# Editing a minibinder against cobalamin biosynthesis protein CbiX

The target was cobalamin biosynthesis protein CbiX from Microbacteriaceae.

Target sequence: MSARLPALVGISHGTSSPEGRRAVRGLHDAVVTAVAKLHPDATPSVRLGHVDVEQPDVPTTLASLEPDQPAVVVPLLLSAGYHVYVDLTEAVEAETERTARPVVLAGALGPDDRLTTVLLRRLREAGLGDDDRIVLAVAGSSDRRAVDDCRDMAARLAVASARDVSLGFLAAAEPRLPAAVAAASHERRGSGGGRVIVANYLLAPGYFDDLARAAGADVTARPLLVPGEAAPPELVAVVLDRYDAASGNLA

Starting binder sequence: SKPLPGFDAEAGASIFETAMALLKKYKAGDMEAKEKLKKLVEKQGLKRIAEIAEELGKEEFIEELKSFLKENFDADEAEKYYEEAKRILS

Computed backbone of the complex, before any changes:
Amino acid sequence: MSARLPALVGISHGTSSPEGRRAVRGLHDAVVTAVAKLHPDATPSVRLGHVDVEQPDVPTTLASLEPDQPAVVVPLLLSAGYHVYVDLTEAVEAETERTARPVVLAGALGPDDRLTTVLLRRLREAGLGDDDRIVLAVAGSSDRRAVDDCRDMAARLAVASARDVSLGFLAAAEPRLPAAVAAASHERRGSGGGRVIVANYLLAPGYFDDLARAAGADVTARPLLVPGEAAPPELVAVVLDRYDAASGNLA
Amino acid sequence: SKPLPGFDAEAGASIFETAMALLKKYKAGDMEAKEKLKKLVEKQGLKRIAEIAEELGKEEFIEELKSFLKENFDADEAEKYYEEAKRILS
């Protein structure tokens, strides 16, 4: 064998939500299975670590790898602001310094049309009708780059659903989701009576999923990952593509 | 150099929901939750937790957290965290 493939180190925010933990574990397990199928003769290690809240943390996760194995850190984040990228970059650089191990940081999962495909599936499962208006619920950030990524996702969903899609932020940016839902409800007065449905641009159940469900929409679709269901193959494909793209930076 | 802290709502929500869950367990008598909540405050800093709570519209939680600090940190630790909180809330 010529060269060992780098480890895939998935990093989530961490959560105290049991459903959120199970959902993220399910994505990790699907990635493990997919990697083993793609590379049966020399399967790279796949690890799950957490920025906060849960163990293992990022340093512990990286320390669990074999001493000389290169690694790609894939943030299990739909978008990431400048500061989150800087924090993860510092962790990657500290590991490289400590061990001389090559470690690189991959890009966030979104924006991506494959995530749009999953969002539309969740909307259809929620009973999306021809006259329904869509509000895309997003977590929010003080970083304009992360906000612009969410606007990109709303534009992609508008194309895929053949209708306008407005944004509502759960924190940090405007308009907040309840206000966006209220505005969408007001605008439908002349349109013949469709509902307002929230498309839930969150990775997993948790605190923000609870807030989205309380924002006053007629229906709230489920987040990308549903605990107890197989992780969407589109989401697994995005994770693998971020891994592959960043692997080229190890050399 | 270390970057300045920023607010990413998903990261903030993770920290906040954990702090709330631990505080609830502490109020129900769970002393392991007490120690975990102390460690979370030490790791994140009261300023960051207060900023997250403000961004989420949960100012009531800040008052509950102050009560926790008064009950569970010694005077030197408490003064450090109160001075930090005063800057955030002013």

All structures and effects on binding below are computational predictions, and none was measured.

## 1. A13S, L22Y and F61M

Against the target, A13S, L22Y and F61M made for a worse predicted binder than the starting design. The binder's Ala13, in helix 1, had packed against the target's Phe208, while binder residues Leu22 and Phe61 had no steady contact with the target. The variant could not be placed with confidence, so there were no new contacts to read. Any of the edits could have been responsible, since even residues away from the interface can affect how helices pack.

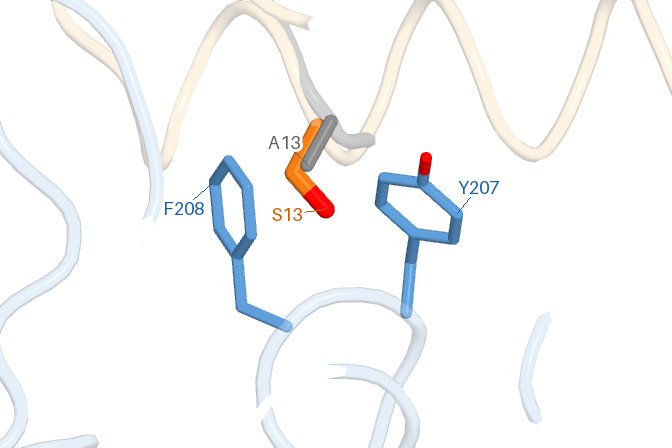
A13S near target residues Tyr207 and Phe208, with the old side chain in gray, the new one in orange and the target's residues in blue. These views use one predicted model apiece and draw its polar contacts as dashes; only those that persist from model to model count as bonds in the text.

## 2. F16Y, Q44N and E55N

F16Y, Q44N and E55N, applied to the starting design, yielded a looser predicted binder. The binder's Phe16 had rested on the target's Tyr207, and its Gln44 had hydrogen-bonded to the target's Asp52. Binder Glu55 had only grazed target residues Ala171, Ala172 and Arg176. No reliable pose emerged. Asparagine is shorter than either residue it replaced and lacks glutamate's charge, so it may have served Asp52 and Arg176 less well.

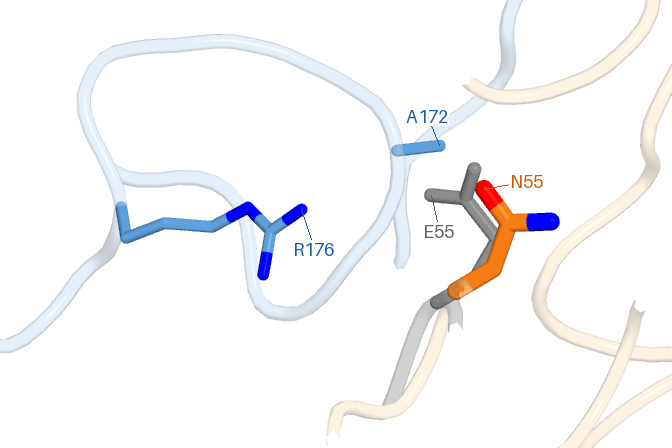
E55N beside target residues Ala172 and Arg176.

## 3. P3Y, A9G and A13S

For the variant with P3Y, A9G and A13S, binding was expected to be weaker than that of the running best, still the starting design. The binder's Ala9 had packed on target residues Ala139, Gly140 and Phe208, with a backbone-to-backbone hydrogen bond to Gly140. Binder Ala13 had also touched Phe208, while Pro3 had no steady partner. The variant's position on the target was uncertain, leaving the loss unexplained by contacts.

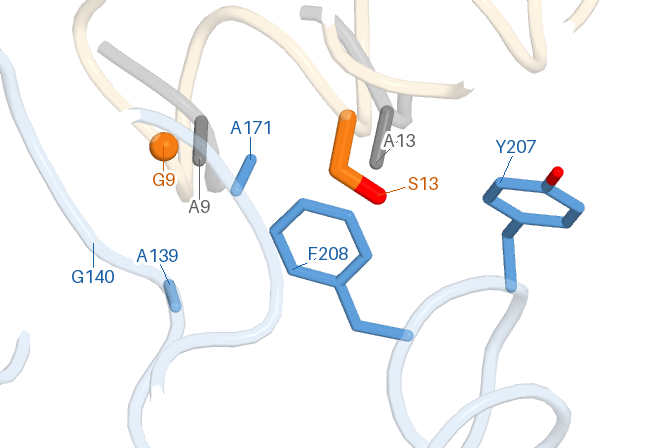
A9G and A13S among target residues Ala139, Gly140, Tyr207 and Phe208.

## 4. F7L, E10V and K58F

With F7L, E10V and K58F, the binder was predicted to bind more weakly than the running best. In the binder's N-terminal loop, Phe7 had packed on the target's Ala172 and used its backbone to hydrogen-bond with the target's Ser142. Binder Glu10 had lain against target His13 and Ala139, and binder Lys58 had brushed target Tyr207. The variant found no dependable pose. Valine's branched side chain is a poor fit for helices, which offers one possible explanation.

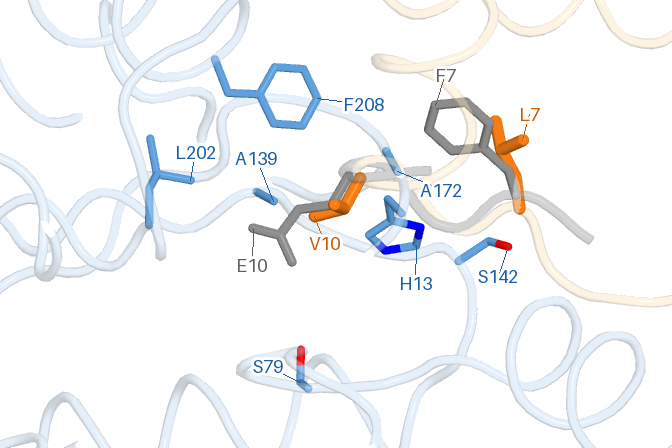
E10V and F7L with target residues including His13, Ala139, Ser142 and Ala172.

## 5. P3Y, K24L and K58T

P3Y, K24L and K58T made for a far better predicted binder, which became the running best. Where the binder's Pro3 had made no steady contact, Tyr3 packed along target residues Ala172, Ala173 and Glu174 and hydrogen-bonded to the Glu174 backbone. Binder position 24 stayed off the interface, and Thr58 gave up the lysine's faint contact with target Tyr207.

Elsewhere, binder Glu55 settled on target Ala171, binder Leu56 gained a backbone hydrogen bond to Tyr207, and binder Phe7 left Ala172. The tyrosine may have anchored the N-terminal loop, but P3Y had also been part of the weaker variant 3, so the credit belonged to the edits as a group.

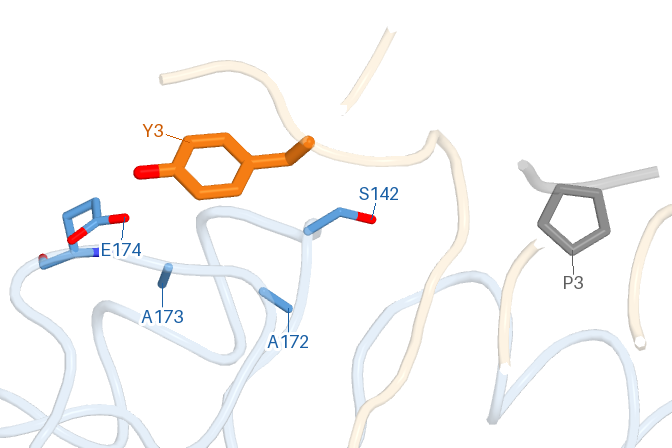
P3Y near target residues Ser142, Ala172, Ala173 and Glu174, with the old binder laid onto the new pose.

## 6. A9E, K43L and L56M

A9E, K43L and L56M, applied to the new running best, yielded a far looser predicted binder that could not be docked reliably. The binder's Ala9 had sat against the target's Gly140 and Phe208, probably with little room for a charged glutamate. Binder Lys43, in helix 2, had formed a salt bridge with target Asp52, which leucine cannot make. Binder Leu56, in helix 3, had packed on Phe208. With several contacts at risk, no single edit could be blamed.

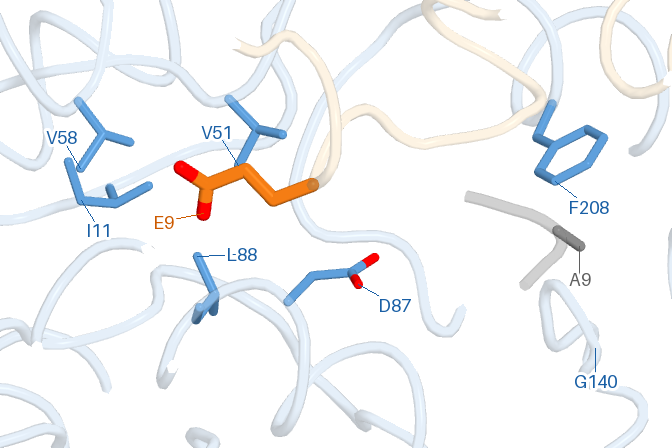
A9E with target residues including Gly140 and Phe208, the variant laid onto the earlier design's pose.

## 7. F7H and I15T

For the F7H and I15T variant, binding was expected to be far weaker than the running best's. The binder's Phe7 had held the target's Ser142 through backbone hydrogen bonds, and binder Ile15 had only skimmed target Asp52 and Val53. The variant had no trustworthy pose, and these contacts did not explain why, since histidine offers the same backbone. Both edits reduced hydrophobicity, so they may have loosened the binder's own packing.

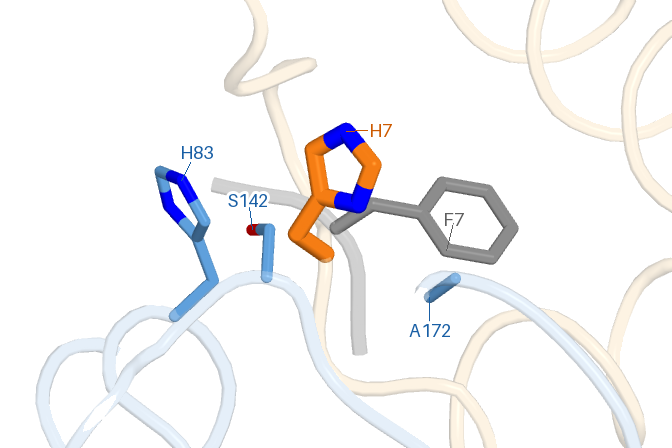
F7H near target residues His83, Ser142 and Ala172.

## 8. Q44M and L56I

With Q44M and L56I, the binder was modelled to bind more weakly than the running best. Binder Gln44's hydrogen bond to the target's Asp52 gave way to a glancing contact from methionine. Binder Ile56 kept the backbone bond to target Tyr207 and packed on both Tyr207 and Phe208. Binder Tyr3 gained a hydrogen bond to target Glu174, and binder Glu17 rearranged its bonding with target Ser16. Because position 56 kept its contacts, the missing polar partner for Asp52 seemed the likelier cost.

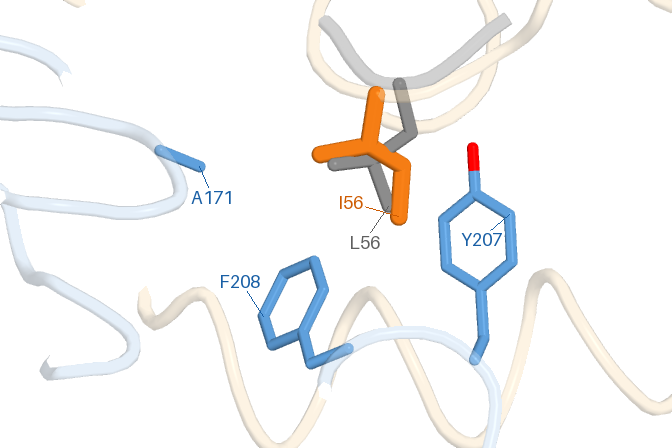
L56I beside target residues Ala171, Tyr207 and Phe208.

## 9. K43S and L56K

K43S and L56K made for a far worse predicted binder, with no well-defined placement on the target. Serine at binder position 43 lacked the reach and charge for Lys43's salt bridge with the target's Asp52. Lysine at binder position 56 introduced a charge where leucine had packed on the target's Phe208. Both positions had also changed in variant 6, so their effects remained entangled.

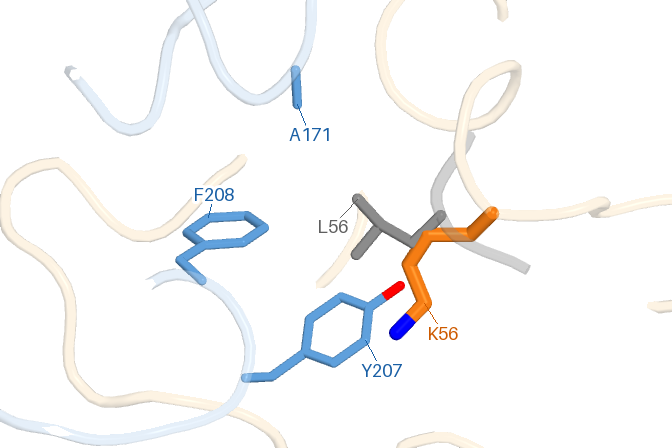
L56K beside target residues Ala171, Tyr207 and Phe208.

## 10. F61M and E64S

F61M and E64S yielded a tighter predicted binder, and both were carried forward. In the binder's helix 4, neither Phe61 nor Glu64 had steadily touched the target. Met61 just reached the target's Tyr207, Ser64 stayed clear, and binder Met20 lost its packing on Tyr207. These small shifts did not account well for the gain. F61M had appeared in the weaker variant 1, so any benefit from it probably depended on the surrounding sequence.

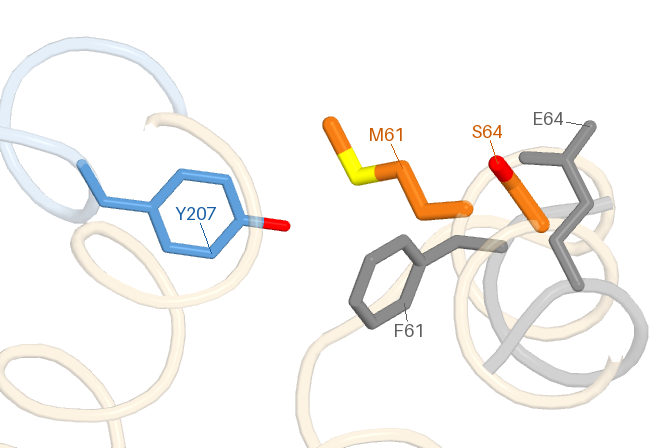
F61M and E64S with target residue Tyr207.

## 11. A9G and A13S

For the A9G and A13S variant, binding was expected to be on par with the running best's, and the edits were not kept. Binder Gly9 lost the alanine's packing on target Ala139, Gly140 and Phe208 but preserved the backbone bond to Gly140. Binder Ser13 packed on Phe208 as alanine had. Both edits had been in variant 3, yet this background tolerated them, suggesting that Ala9's methyl group was dispensable here.

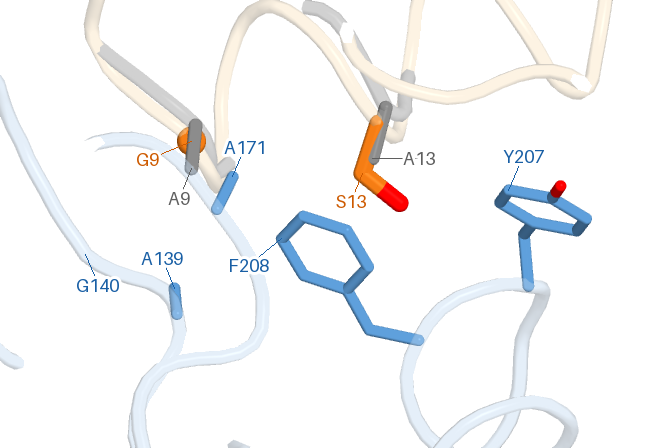
A9G and A13S among target residues Ala139, Gly140, Tyr207 and Phe208.

## 12. L4M, A9E and E10K

With L4M, A9E and E10K, the binder was predicted to bind far more weakly than the running best, and its pose was unresolved. Binder Leu4 had made a backbone hydrogen bond to the target's Ser142, and binder Glu10 had packed on target His13 and Ala139. E10K reversed a charge at the interface, while A9E again put glutamate where alanine had fitted against target Gly140 and Phe208. The repeat suggested that position 9 needs a small residue, although A9E was never tested alone.

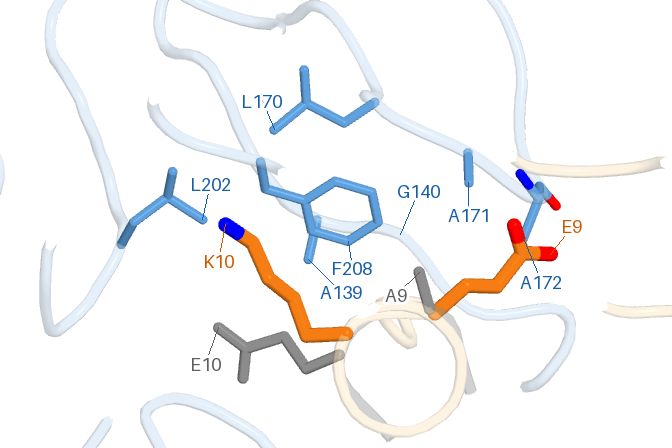
A9E and E10K with target residues including Ala139, Gly140 and Phe208, the variant laid onto the earlier design's pose.

## 13. I15M and E17V

I15M and E17V made for a far worse predicted binder that lacked a credible pose. Binder Ile15 had only lightly touched target Asp52 and Val53. Binder Glu17, however, had hydrogen-bonded to the target's Thr15 and to the backbones of its Ser16 and Tyr207, while packing on Thr15 and Tyr207. Valine's side chain cannot accept hydrogen bonds, making E17V the natural suspect. Still, Ile15 had also been replaced in variant 7 and may have mattered too.

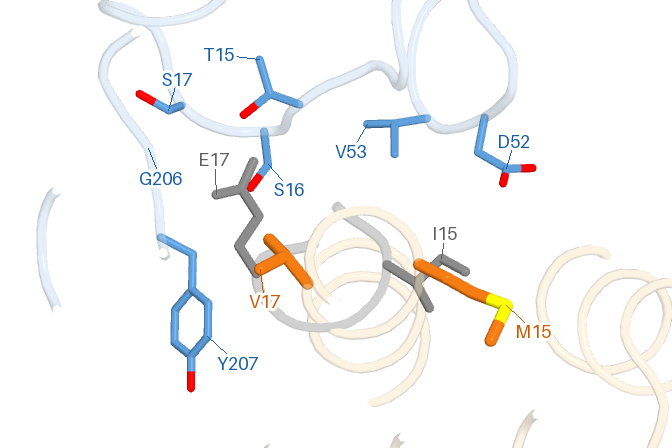
E17V and I15M with target residues including Thr15, Ser16, Asp52, Val53 and Tyr207.

## 14. Y3V, G12A and A13S

Y3V, G12A and A13S yielded a tighter predicted binder, which took over as the running best. Binder Tyr3 had been packing on target Ala172 and Ala173, whereas Val3 packed on Ser142 and Ala172, so an aromatic ring was not required there. Binder Ser13 kept the contact with target Phe208. Position 12 had no steady target contact before or after, but alanine favors helices more than glycine does and may have steadied the binder's helix 1. The gain could not be assigned to one edit.

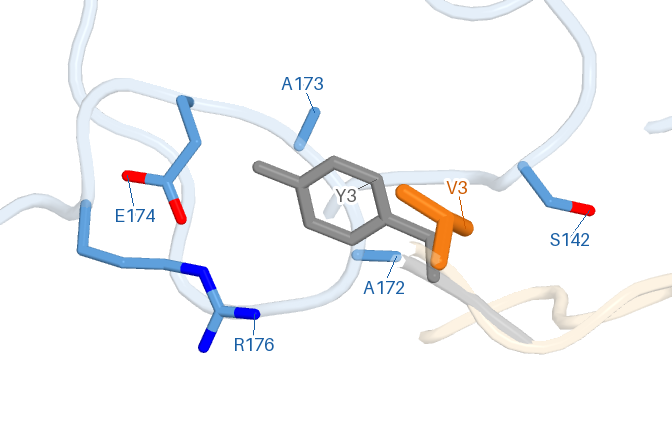
Y3V near target residues Ser142, Ala172, Ala173, Glu174 and Arg176.

## 15. A9G and L24E

For the A9G and L24E variant, binding was expected to be stronger than the running best's, and both edits were kept. Binder Gly9 again gave up side-chain packing and retained its backbone bond to the target's Gly140. Binder Glu24, like the leucine before it, had no steady target contact. Elsewhere, binder Met61 packed on target Tyr207, and binder Glu10 lost its packing on target Ala139. The firmer methionine contact may have helped, but the contacts did not show which edit brought the gain.

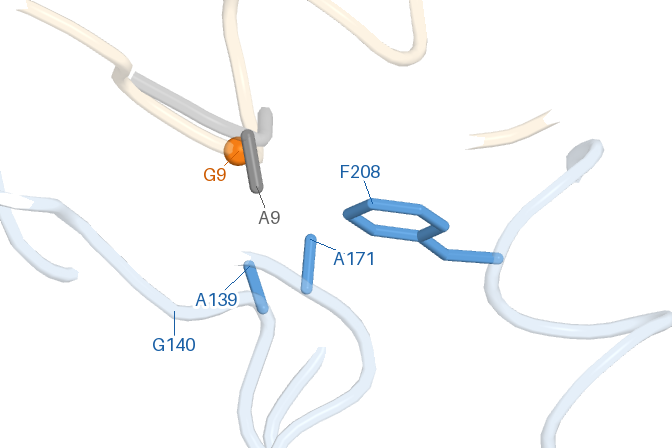
A9G among target residues Ala139, Gly140, Ala171 and Phe208.

## 16. L4K, E10Y and A11V

With L4K, E10Y and A11V, the binder was predicted to bind far more weakly than the running best. Binder Lys4 grazed the target's Ser142 just as leucine had. Binder Tyr10 packed on target Ala139 but lost Glu10's hydrogen bond to the backbone of target Ser79. Binder Ala11 had packed on target His13, whereas the bulkier Val11 only brushed His13 and Val84. Binder Val3 also lost its packing on Ser142. Together, the larger side chains probably kept the start of helix 1 from seating closely.

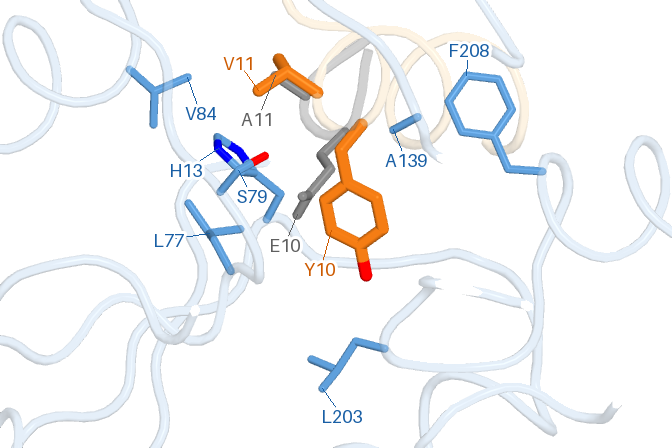
E10Y and A11V with target residues including His13, Ser79, Val84 and Ala139.

## The final design

The best design was variant 15. It differed from the start by P3V, A9G, G12A, A13S, K24E, K58T, F61M and E64S, had a confidently modelled interface, and was predicted to bind far better.

Final binder sequence: SKVLPGFDGEAASSIFETAMALLEKYKAGDMEAKEKLKKLVEKQGLKRIAEIAEELGTEEMIESLKSFLKENFDADEAEKYYEEAKRILS

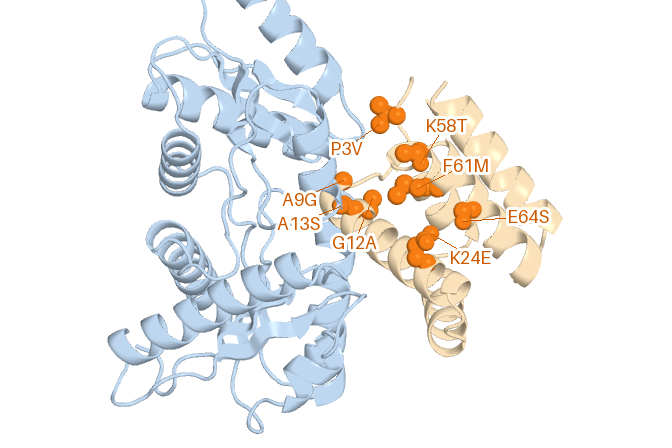
The whole final complex, with the target in pale blue, the binder in pale orange and the side chains that differ from the start as orange spheres.

## What this target wants from a binder

The predictions favored a binder whose N-terminal loop and first helical turn lay close against the target. Binder Gly6, Phe7 and Gly9 hydrogen-bonded through their backbones to the target's Gly140 to Ser142 stretch, with Val3 packing on Ser142 and Ala172. Small residues suited binder positions 9, 11 and 13: glycine or alanine at 9, alanine at 11, and serine or alanine at 13.

The target's Tyr207 and Phe208 formed an aromatic patch, covered by the binder's hydrophobic Phe16, Leu56 and Met61 along with Ser13. Around it, the favored designs kept long polar side chains. Binder Glu10 bonded to the target's Ser79 backbone, and Glu17 to its Thr15, Ser16 and Tyr207. Binder Lys43 and Gln44 engaged target Asp52, and binder Glu55 formed a salt bridge with target Arg176.

The predictions disfavored variants that put a charge at binder position 9 or 56, added bulk at 11, replaced Phe7 or Ile15, or removed those polar partners. Every variant combined edits, so these are patterns across groups of changes, and an edit that appeared in a poor variant could still be acceptable in another background.